# Building a binder, one substitution at a time

Our target is the dinitrogenase iron-molybdenum cofactor biosynthesis domain-containing protein, possibly one domain of it. The binder is an antibody Fv, numbered sequentially along each chain, with H: marking heavy-chain residues and L: light-chain residues.

Target sequence: MRKKIAVPVDESGILDGHFGHCKYFALLDVEKTTIVNEERVTPPPHEPGVLPKWLAENGVTDVLAGGMGHKAIQIFTYNNVNVFVGAPQLSASELAQGFLNDTIEFSANYCDH

Starting binder, heavy then light chain: VH: QVQLKQSDAELVKPGASVKISCKASGYGYRYYYMHWVKQKPEQGLDWIGYIDMSNGKTKYNEKFKDKVTLTADKSSSTASMHLNSLTSEDSAVYFCKREHNFIDYWGQGTTLTVSS VL: DILMTQSHKFMSTSVGDRVSITCKASQDIEDLVAWYQQKPGRSPKVLIYSAEFRHTGVPDRFTGSGSGTDFTLTISNVQSEDLTDYFCQQEKSAPLTFGVGTKLELK

Modelled complex:
Amino acid sequence: MRKKIAVPVDESGILDGHFGHCKYFALLDVEKTTIVNEERVTPPPHEPGVLPKWLAENGVTDVLAGGMGHKAIQIFTYNNVNVFVGAPQLSASELAQGFLNDTIEFSANYCDH
Amino acid sequence: QVQLKQSDAELVKPGASVKISCKASGYGYRYYYMHWVKQKPEQGLDWIGYIDMSNGKTKYNEKFKDKVTLTADKSSSTASMHLNSLTSEDSAVYFCKREHNFIDYWGQGTTLTVSS
Amino acid sequence: DILMTQSHKFMSTSVGDRVSITCKASQDIEDLVAWYQQKPGRSPKVLIYSAEFRHTGVPDRFTGSGSGTDFTLTISNVQSEDLTDYFCQQEKSAPLTFGVGTKLELK
């Protein structure tokens, strides 16, 4: 099975909690449960709905993020991209591997308490 | 393709307890919510609560907090709803609903009949 | 609790018509409303999420609109299989309450 996982990252490659304002995205290509490539890309300028569509056009299948507004999640969902919020502050590869191995706990809940 | 299979219909006596189960299959995500919904004949739908399948955290409708306990078995992708101290008011169809990113999949429903 | 009001419990229509089913929230819920169809003896089926987004496989004749407190499900070119029950649900704040439903009947 093939996936492409996107993680918003800072300059050091650690999860950036600011999905809409991060400097980079790490894009990780996955075959089965193995990460086979990682590249860092600069997102386009921030505009409503731009980031989800841009990531979908880059073949992203899954996004792991610290936080995200429901508007962005709706656009990802419309574009068949799965979103997982509440990710811990790890490097993109650590986070993606943990997600693939089902060892990461996601703490955020987009539904109101 | 996501599919939810609920346990079979139950006929039980007042005062008893019952467990209704819901097993999810398809793409093997463990990162989703399982919601439970009650529907009585000639009445609308009541949201009971949810359980986070990844960490077991629950949220209950206050109306049901003393009636219902939600649990999850992470290894089998099975959520369960335990109803205690059953009365005729608990007779209903109970649905599980898997939800992630606003996308819902519903189980087939489990009919519970509480009868003397 | 957020009350979801469907003002018409029953609505009459004919095959081929256009019908609009309304749902009003007791407070601002942004676009966080879902619409469900339920046939007798069956589980609900999601038609629309987040007020306007059609779920996969839902025919184009189903359209959702609205924001804030006032929401509409519109069925264009009504088919015989559409003559059943429709529910709204708010997804803003627990308890995630439903409207009482609107039954669409043959005129």
């Amino acid at each position: 099975m093939r996936k492409k996982i996107a993680v918003p990252v800072d300059e050091s490659g650690i999860l950036d909690g600011h999905f809409g304002h991060c400097k980079y995205f790490a894009l990780l290509d996955v075959e089965k449960t193995t990460i086979v490539n990682e590249e860092r890309v600069t997102p386009p300028p921030h505009e409503p709905g731009v980031l989800p569509k841009w990531l979908a056009e880059n073949g992203v299948t899954d996004v792991l993020a610290g936080g995200m507004g429901h508007k962005a999640i709706q656009i990802f969902t419309y574009n068949n991209v799965n979103v997982f919020v509440g990710a811990p502050q790890l490097s993109a590869s650590e986070l993606a591997q943990g997600f693939l191995n089902d060892t990461i706990e996601f703490s955020a809940n987009y539904c109101d308490h | 393709q996501v599919q939810l299979k609920q346990s079979d219909a139950e006929l039980v006596k007042p005062g008893a307890s019952v467990k209704i189960s819901c097993k999810a299959s398809g793409y093997g995500y463990r990162y989703y919510y399982m919601h439970w919904v009650k529907q009585k004949p000639e009445q609308g739908l009541d949201w009971i609560g949810y359980i986070d399948m990844s960490n077991g955290k629950t949220k209950y409708n206050e109306k049901f907090k003393d009636k219902v306990t939600l649990t999850a078995d992470k290894s089998s992708s099975t959520a369960s709803m335990h109803l205690n101290s059953l009365t005729s008011e608990d007779s209903a169809v109970y649905f599980c609903k898997r939800e992630h990113n606003f996308i819902d999949y519903w189980g087939q429903g489990t009919t519970l009949t509480v009868s003397s | 609790d957020i009350l979801m009001t469907q003002s018409h419990k029953f609505m009459s229509t004919s095959v081929g018509d256009r019908v609009s089913i309304t749902c009003k929230a007791s407070q601002d819920i942004e676009d966080l409303v879902a619409w469900y169809q339920q046939k007798p003896g069956r589980s609900p089926k999601v038609l629309i999420y987040s007020a306007e987004f059609r779920h996969t496989g839902v025919p184009d004749r189903f359209t959702g609109s609205g924001s804030g407190t006032d929401f509409t499900l519109t069925i264009s070119n009504v088919q015989s299989e559409d003559l059943t029950d429709y529910f709204c649900q708010q997804e803003k704040s627990a308890p995630l309450t439903f409207g009482v439903g609107t039954k669409l009947e043959l005129k």

The site combined a helix (H70 to Y78), a strand (N82 to F84), a short helix end (G98 to L100) and a loop running from D102 to the C-terminal H113. In the starting model, CDR-H1 lay over N82, F84 and the D102 to F106 stretch. CDR-H3 reached V83 and the first helix, and the light chain covered that helix from its other side.

Every structure and every binding outcome here was computed; none has been tested at the bench. Each trial altered the best design so far, which I'll call the parent sequence.

## Trial 1: H:Y29S/H:E99R/H:H100F

H:Y29S/H:E99R/H:H100F was predicted to weaken binding to the target by a large margin, so the parent sequence stayed. H:Y29 had hydrogen-bonded to target N82 and sat against N82 and F84. H:E99 had rested on Y110, while H:H100 touched F84 and hydrogen-bonded to the backbone of V83. The triple variant gave no trustworthy placement. Serine's loss of the aromatic ring may have contributed, but the three effects can't be separated.

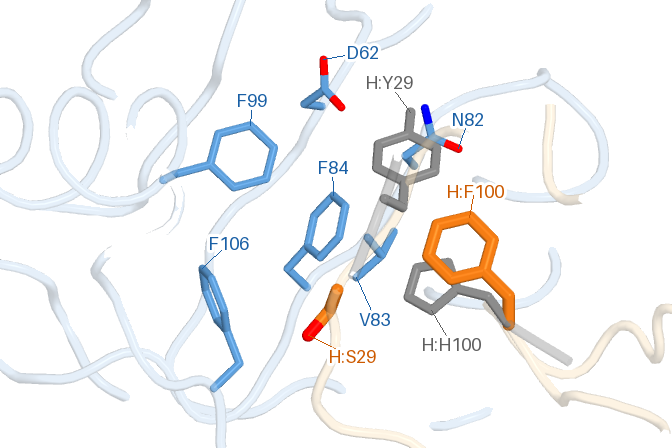
Close-up of H:Y29S and H:H100F near target N82, V83 and F84, with the old side chains gray, the new ones orange and the target's residues blue. Here and below, any dashes link polar atoms that lie close in one sampled model; the description keeps to bonds found in a majority of the models.

## Trial 2: H:R30M/H:F102N

Let's talk about H:R30M/H:F102N. It was predicted to hurt binding to the target, and the parent sequence stayed. H:R30 had formed a salt bridge and hydrogen bonds with D102; methionine, which is uncharged, kept only loose contact there. H:F102 had lain against H70, I73 and Q74 on the helix, and asparagine merely grazed H70, Y110 and H113. A likely reason is that a small polar side chain covers less of that helix than an aromatic ring, though either substitution could have done the damage.

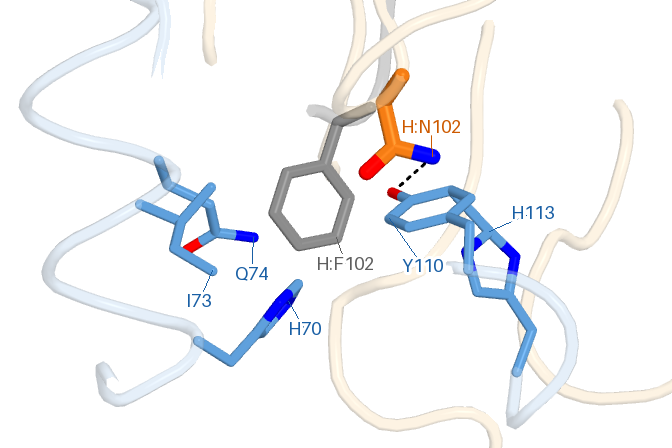
Close-up of H:F102N with target H70, I73, Q74, Y110 and H113.

## Trial 3: H:K57N/L:K92Y

For the H:K57N/L:K92Y variant, predicted affinity for the target rose relative to the parent sequence. H:57, in CDR-H2, had no steady target contact before or after. L:92, in CDR-L3, changed more: lysine had only brushed D112, whereas tyrosine lay against H113 and its backbone hydrogen-bonded there. Tyrosine's aromatic ring probably suits H113 better than lysine's flexible charged chain, but the pair was never split. Both substitutions were carried forward.

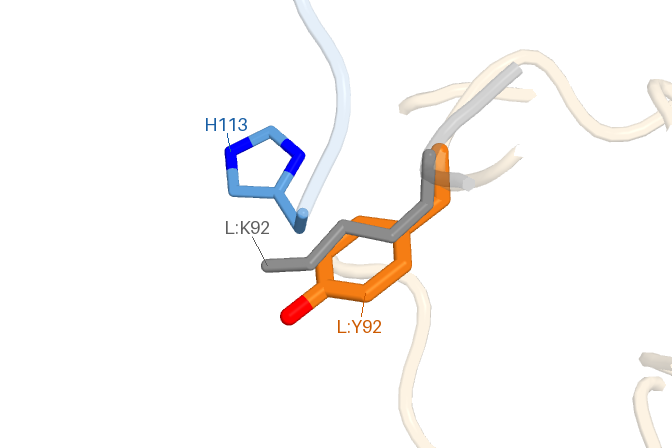
Close-up of L:K92Y with target H113.

## Trial 4: L:E91Q

Record for L:E91Q. Predicted outcome: no change in affinity, so the parent sequence kept its glutamate. This CDR-L3 residue made only slight contact with target C111, and so did glutamine. The substitution removed a negative charge while keeping nearly the same size. With so little contact at stake, a level result is unsurprising.

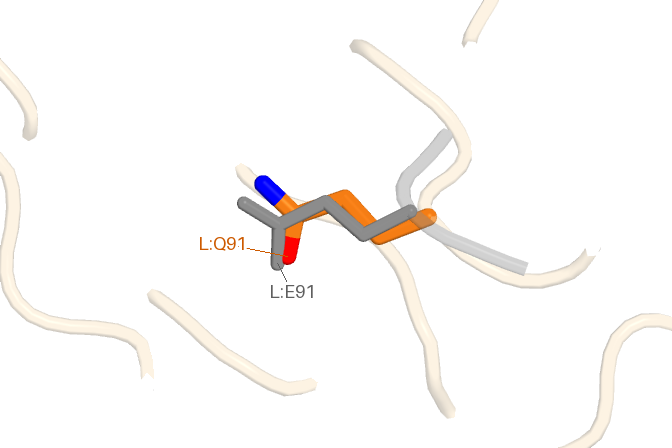
Close-up of L:E91Q, with no target residue close enough to be drawn.

## Trial 5: H:Y31R/L:Y92D

So, the H:Y31R/L:Y92D variant versus the parent sequence: the variant was predicted to bind more weakly, and it was dropped. H:Y31, in CDR-H1, had nestled among F84, F99, D102 and F106, with side-chain hydrogen bonds to D102 and the backbone of I104. Arginine kept only F84 and F106. At L:92, aspartate lost the tyrosine's hydrogen bonds and most of its contact with H113. Both substitutions removed an aromatic ring, which probably mattered, but their shares are unknown.

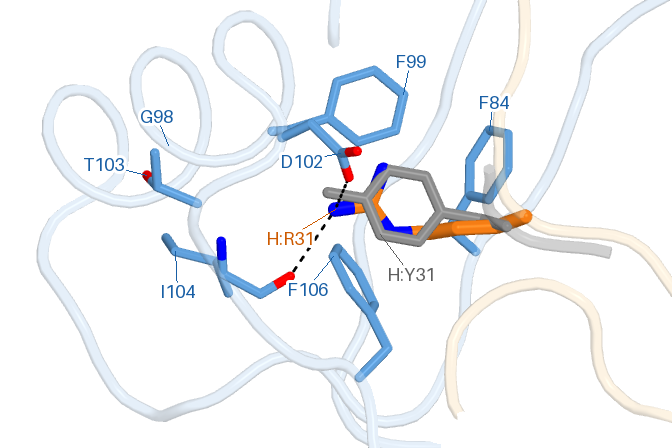
Close-up of H:Y31R with target F84, G98, F99, D102, T103, I104 and F106.

## Trial 6: H:H100L

The entry for H:H100L lists its predicted effect on binding as null, and the parent sequence kept histidine. In CDR-H3, leucine gave up the side-chain hydrogen bond to the backbone of V83 but still rested on F84. Leucine's hydrophobic match to F84 may have offset the lost bond. Nearby, H:Y31 exchanged a hydrogen bond to the backbone of I104 for one to that of F99.

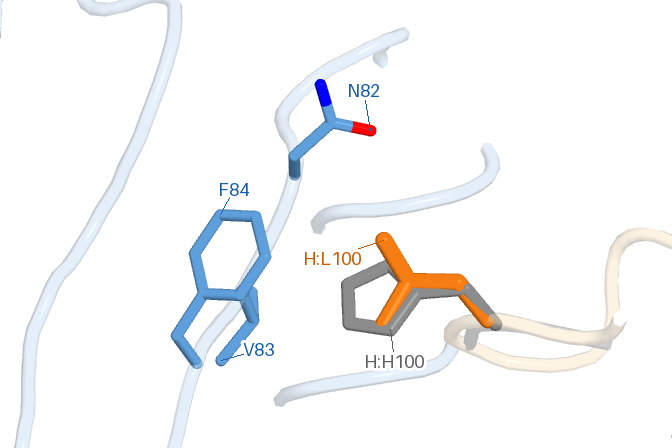
Close-up of H:H100L with target N82, V83 and F84.

## Trial 7: H:R30S

H:R30S was predicted to strengthen binding to the target, and serine was carried forward. In this parent, H:R30 merely lay against D102. Serine hydrogen-bonded to D102 through both its side chain and its backbone. Neighboring H:Y29 also gained contact with L100 and D102, although H:H35 and H:Y50 lost theirs with Y110. The likely advantage is that serine is small yet polar, so it can sit close to an acidic residue.

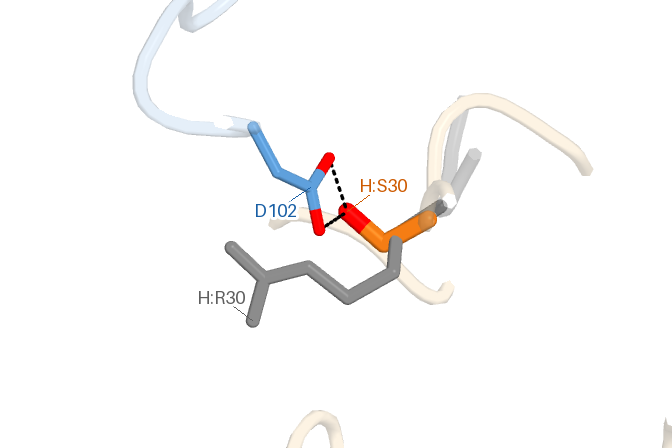
Close-up of H:R30S with target D102.

## Trial 8: H:Y29F/L:Y49L/L:Y92L

Let's talk about H:Y29F/L:Y49L/L:Y92L. It was predicted to hurt binding to the target badly, so all three tyrosines stayed. H:Y29 had touched K3, L100 and D102; phenylalanine held none of them steadily. L:Y49, a framework residue, had sat against T77 and hydrogen-bonded to the backbone of Y78, and leucine did neither. L:L92 only skimmed H113. Each substitution removed a polar hydroxyl, a plausible common thread, but the trial can't rank them.

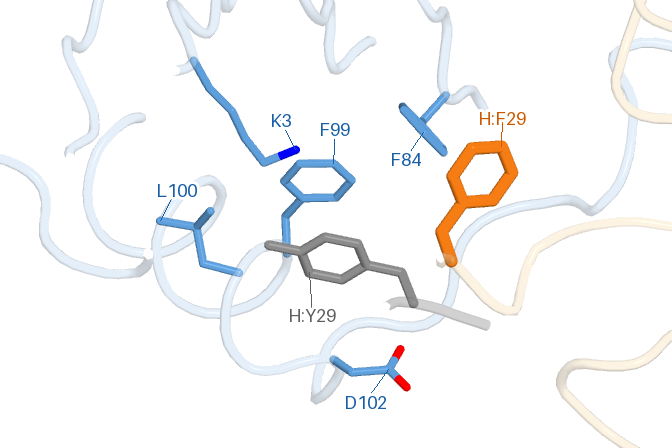
Close-up of H:Y29F with target K3, F84, F99, L100 and D102.

## Trial 9: H:Y31H

For the H:Y31H variant, predicted affinity for the target fell far below that of the parent sequence, which kept tyrosine. Here the substitution stood alone. Tyrosine had touched F84, F99, D102, I104 and F106, and had hydrogen-bonded to the backbones of F99, T103 and I104. Histidine still met the three phenylalanines and hydrogen-bonded to D102, but lost all the backbone bonds. Its smaller ring probably reaches less of this pocket.

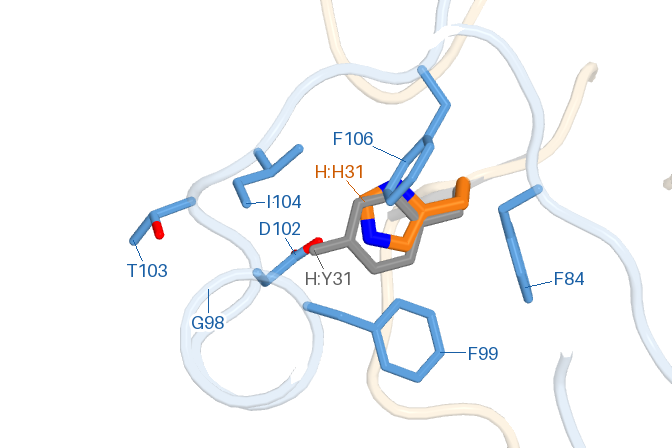
Close-up of H:Y31H with target F84, G98, F99, D102, T103, I104 and F106.

## Trial 10: H:H100L/L:Y49W/L:A94L

Record for H:H100L/L:Y49W/L:A94L. Predicted outcome: gain of affinity, with all three carried forward. H:L100 again kept F84 without the bond to V83. L:W49 lost a hydrogen bond to the backbone of Y78 but spread across Q74, T77 and Y78. L:A94 had just brushed C111, whereas leucine reached Y110 and D112 and its backbone hydrogen-bonded to D112. Since H:H100L was level alone in an earlier parent, the larger hydrophobic light-chain residues may account for the gain, though no trial isolated them.

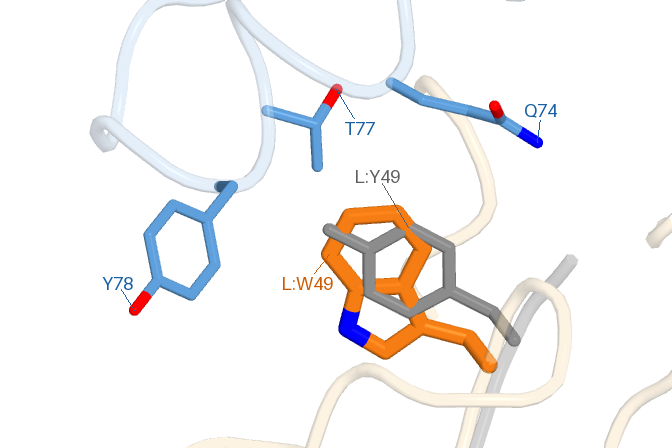
Close-up of L:Y49W with target Q74, T77 and Y78.

## Trial 11: H:E99D/L:Y92P/L:L94I

So, the H:E99D/L:Y92P/L:L94I variant versus the parent sequence: the variant was predicted to bind more weakly, and it was set aside. H:E99 had touched and hydrogen-bonded to Y110; aspartate, with the same charge on a shorter side chain, only grazed H113. L:P92 lost H113, and L:I94 lost Y110 and D112. Aspartate's shorter reach may be part of the story, but three changes share the blame.

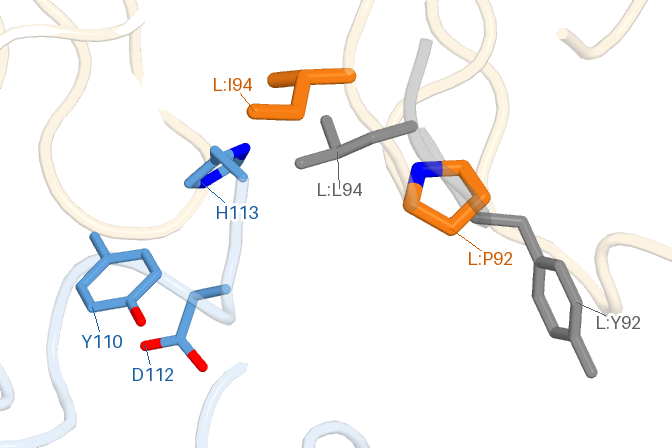
Close-up of L:Y92P and L:L94I with target Y110, D112 and H113.

## Trial 12: H:S30R/L:W49Y

The entry for H:S30R/L:W49Y lists its predicted effect on binding as unfavorable, so serine and tryptophan stayed. Arginine restored a salt bridge with D102 but replaced both of serine's hydrogen bonds. L:Y49 regained its bond to the backbone of Y78 while giving up contact with Q74. The smaller aromatic surface at L:49 may have cost something; the separate contributions remain unknown.

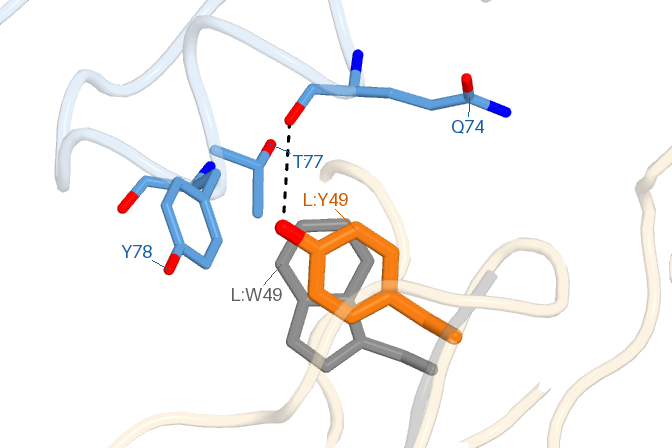
Close-up of L:W49Y with target Q74, T77 and Y78.

## Trial 13: H:N101P/L:L96I

H:N101P/L:L96I was predicted to weaken binding to the target severely, and the parent sequence stayed. H:N101 had touched I73, T77 and V83, with a backbone hydrogen bond to T77 and a side-chain one to the backbone of V83. L:L96 had only slight contact with Y110. The variant had no reliable placement. Proline's side chain cannot hydrogen-bond, a probable handicap at H:101, although L:L96I came along too.

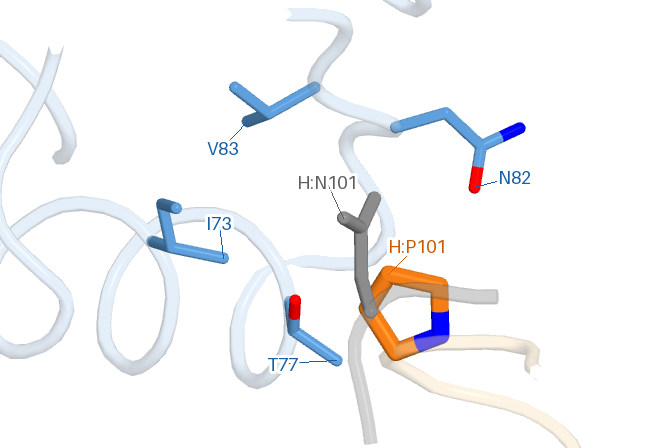
Close-up of H:N101P, laid onto the earlier design's pose, with target I73, T77, N82 and V83.

## Trial 14: H:Y27R/H:Y29H/H:Y33W

Let's talk about H:Y27R/H:Y29H/H:Y33W. It was predicted to hurt binding to the target greatly, so the tyrosines remained. The whole binder shifted. H:Y27 had hardly met F84, and arginine found no steady contact. H:H29 moved from K3, L100 and D102 to F84. H:Y33 had touched Y110 and hydrogen-bonded to its backbone; tryptophan landed on S107 and A108. Tryptophan's bulk may have been hard to accommodate, but the shift can't be pinned on one change.

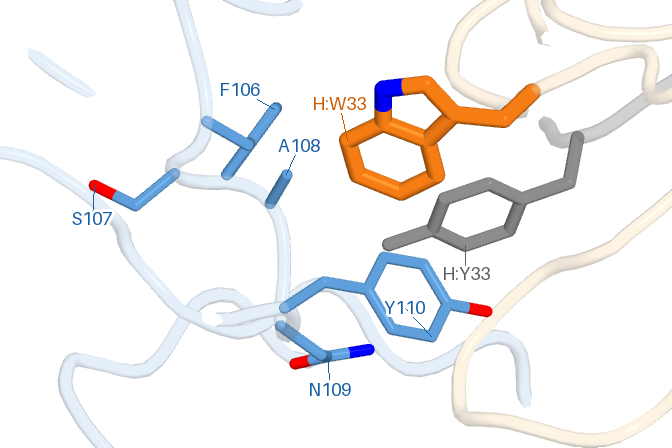
Close-up of H:Y33W with target F106, S107, A108, N109 and Y110.

## Trial 15: H:E99M/L:E30T

For the H:E99M/L:E30T variant, predicted affinity for the target fell far below that of the parent sequence, which was retained. H:E99 had hydrogen-bonded to Y110, and L:E30, in CDR-L1, to H70. The model offered no dependable placement for the replacements. Both substitutions removed a negative charge, and methionine cannot replace glutamate's hydrogen bond; which loss counted more is unresolved.

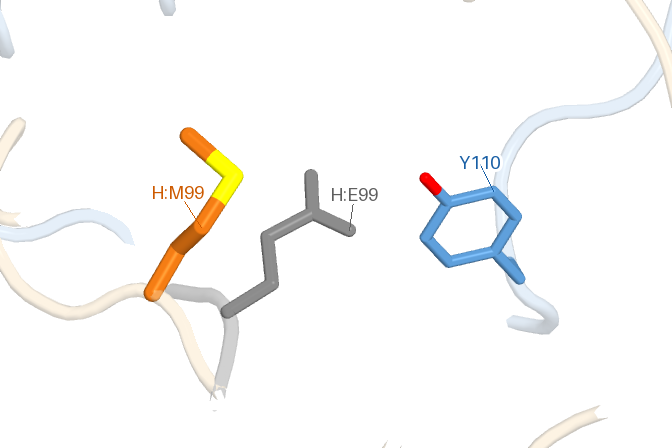
Close-up of H:E99M, laid onto the earlier design's pose, with target Y110.

## Trial 16: H:N101V/L:Y92F/L:L94S

Record for H:N101V/L:Y92F/L:L94S. Predicted outcome: large loss of affinity, leaving the parent sequence in place. Asparagine's bonds at T77 and V83, tyrosine's contacts with H113 and leucine's with Y110 and D112 were all put at risk, and no credible placement emerged. Valine's side chain, like proline's, cannot hydrogen-bond, which may explain part of the result.

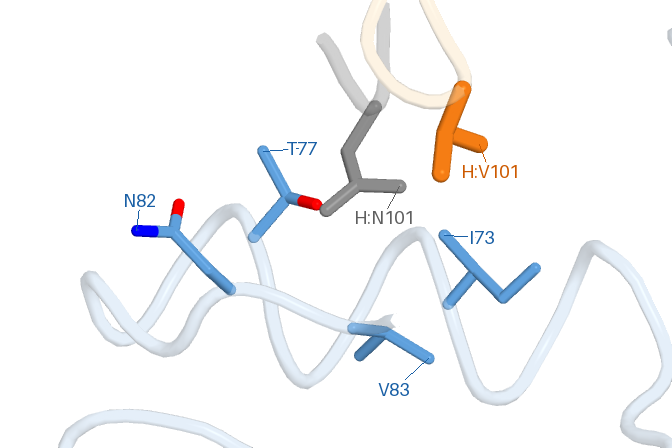
Close-up of H:N101V, laid onto the earlier design's pose, with target I73, T77, N82 and V83.

## What this target wants from a binder

The overall best was therefore the design from trial 10, carrying H:R30S, H:K57N, H:H100L, L:Y49W, L:K92Y and L:A94L. It was predicted to bind far better than the starting design.

Final binder, heavy then light chain: VH: QVQLKQSDAELVKPGASVKISCKASGYGYSYYYMHWVKQKPEQGLDWIGYIDMSNGNTKYNEKFKDKVTLTADKSSSTASMHLNSLTSEDSAVYFCKRELNFIDYWGQGTTLTVSS VL: DILMTQSHKFMSTSVGDRVSITCKASQDIEDLVAWYQQKPGRSPKVLIWSAEFRHTGVPDRFTGSGSGTDFTLTISNVQSEDLTDYFCQQEYSLPLTFGVGTKLELK

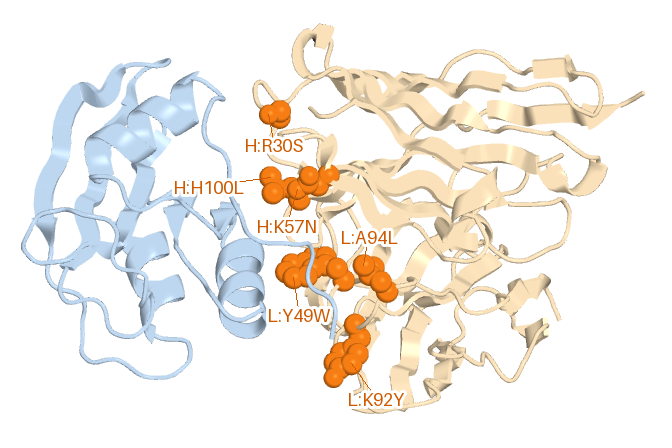
The whole final complex, with the target pale blue, the binder pale orange and the side chains that differ from the start shown as orange spheres.

The clearest lessons come from single substitutions. At H:31, the predictions favor tyrosine, whose ring and hydroxyl serve the pocket of F84, F99, I104 and F106; histidine alone was much worse, and arginine also lost in a pair. At H:30, they favor small, polar serine beside D102 over arginine. H:100 tolerates histidine or leucine against F84.

Other lessons are tentative because changes came together. The predictions favor asparagine at H:101, where proline and valine both appeared in failing combinations, and glutamate at H:99 facing Y110, where arginine, aspartate and methionine did too. They favor keeping aromatic residues at H:29, H:33 and H:102. On the light chain, they lean toward tryptophan at L:49 over the helix, tyrosine at L:92 beside H113, and leucine at L:94 against Y110 and D112.

What to avoid, on this evidence, is trading those aromatic rings for small or charged side chains, or removing the hydrogen-bonding groups at H:99 and H:101. Residues with little target contact, such as L:91, appear to offer little leverage.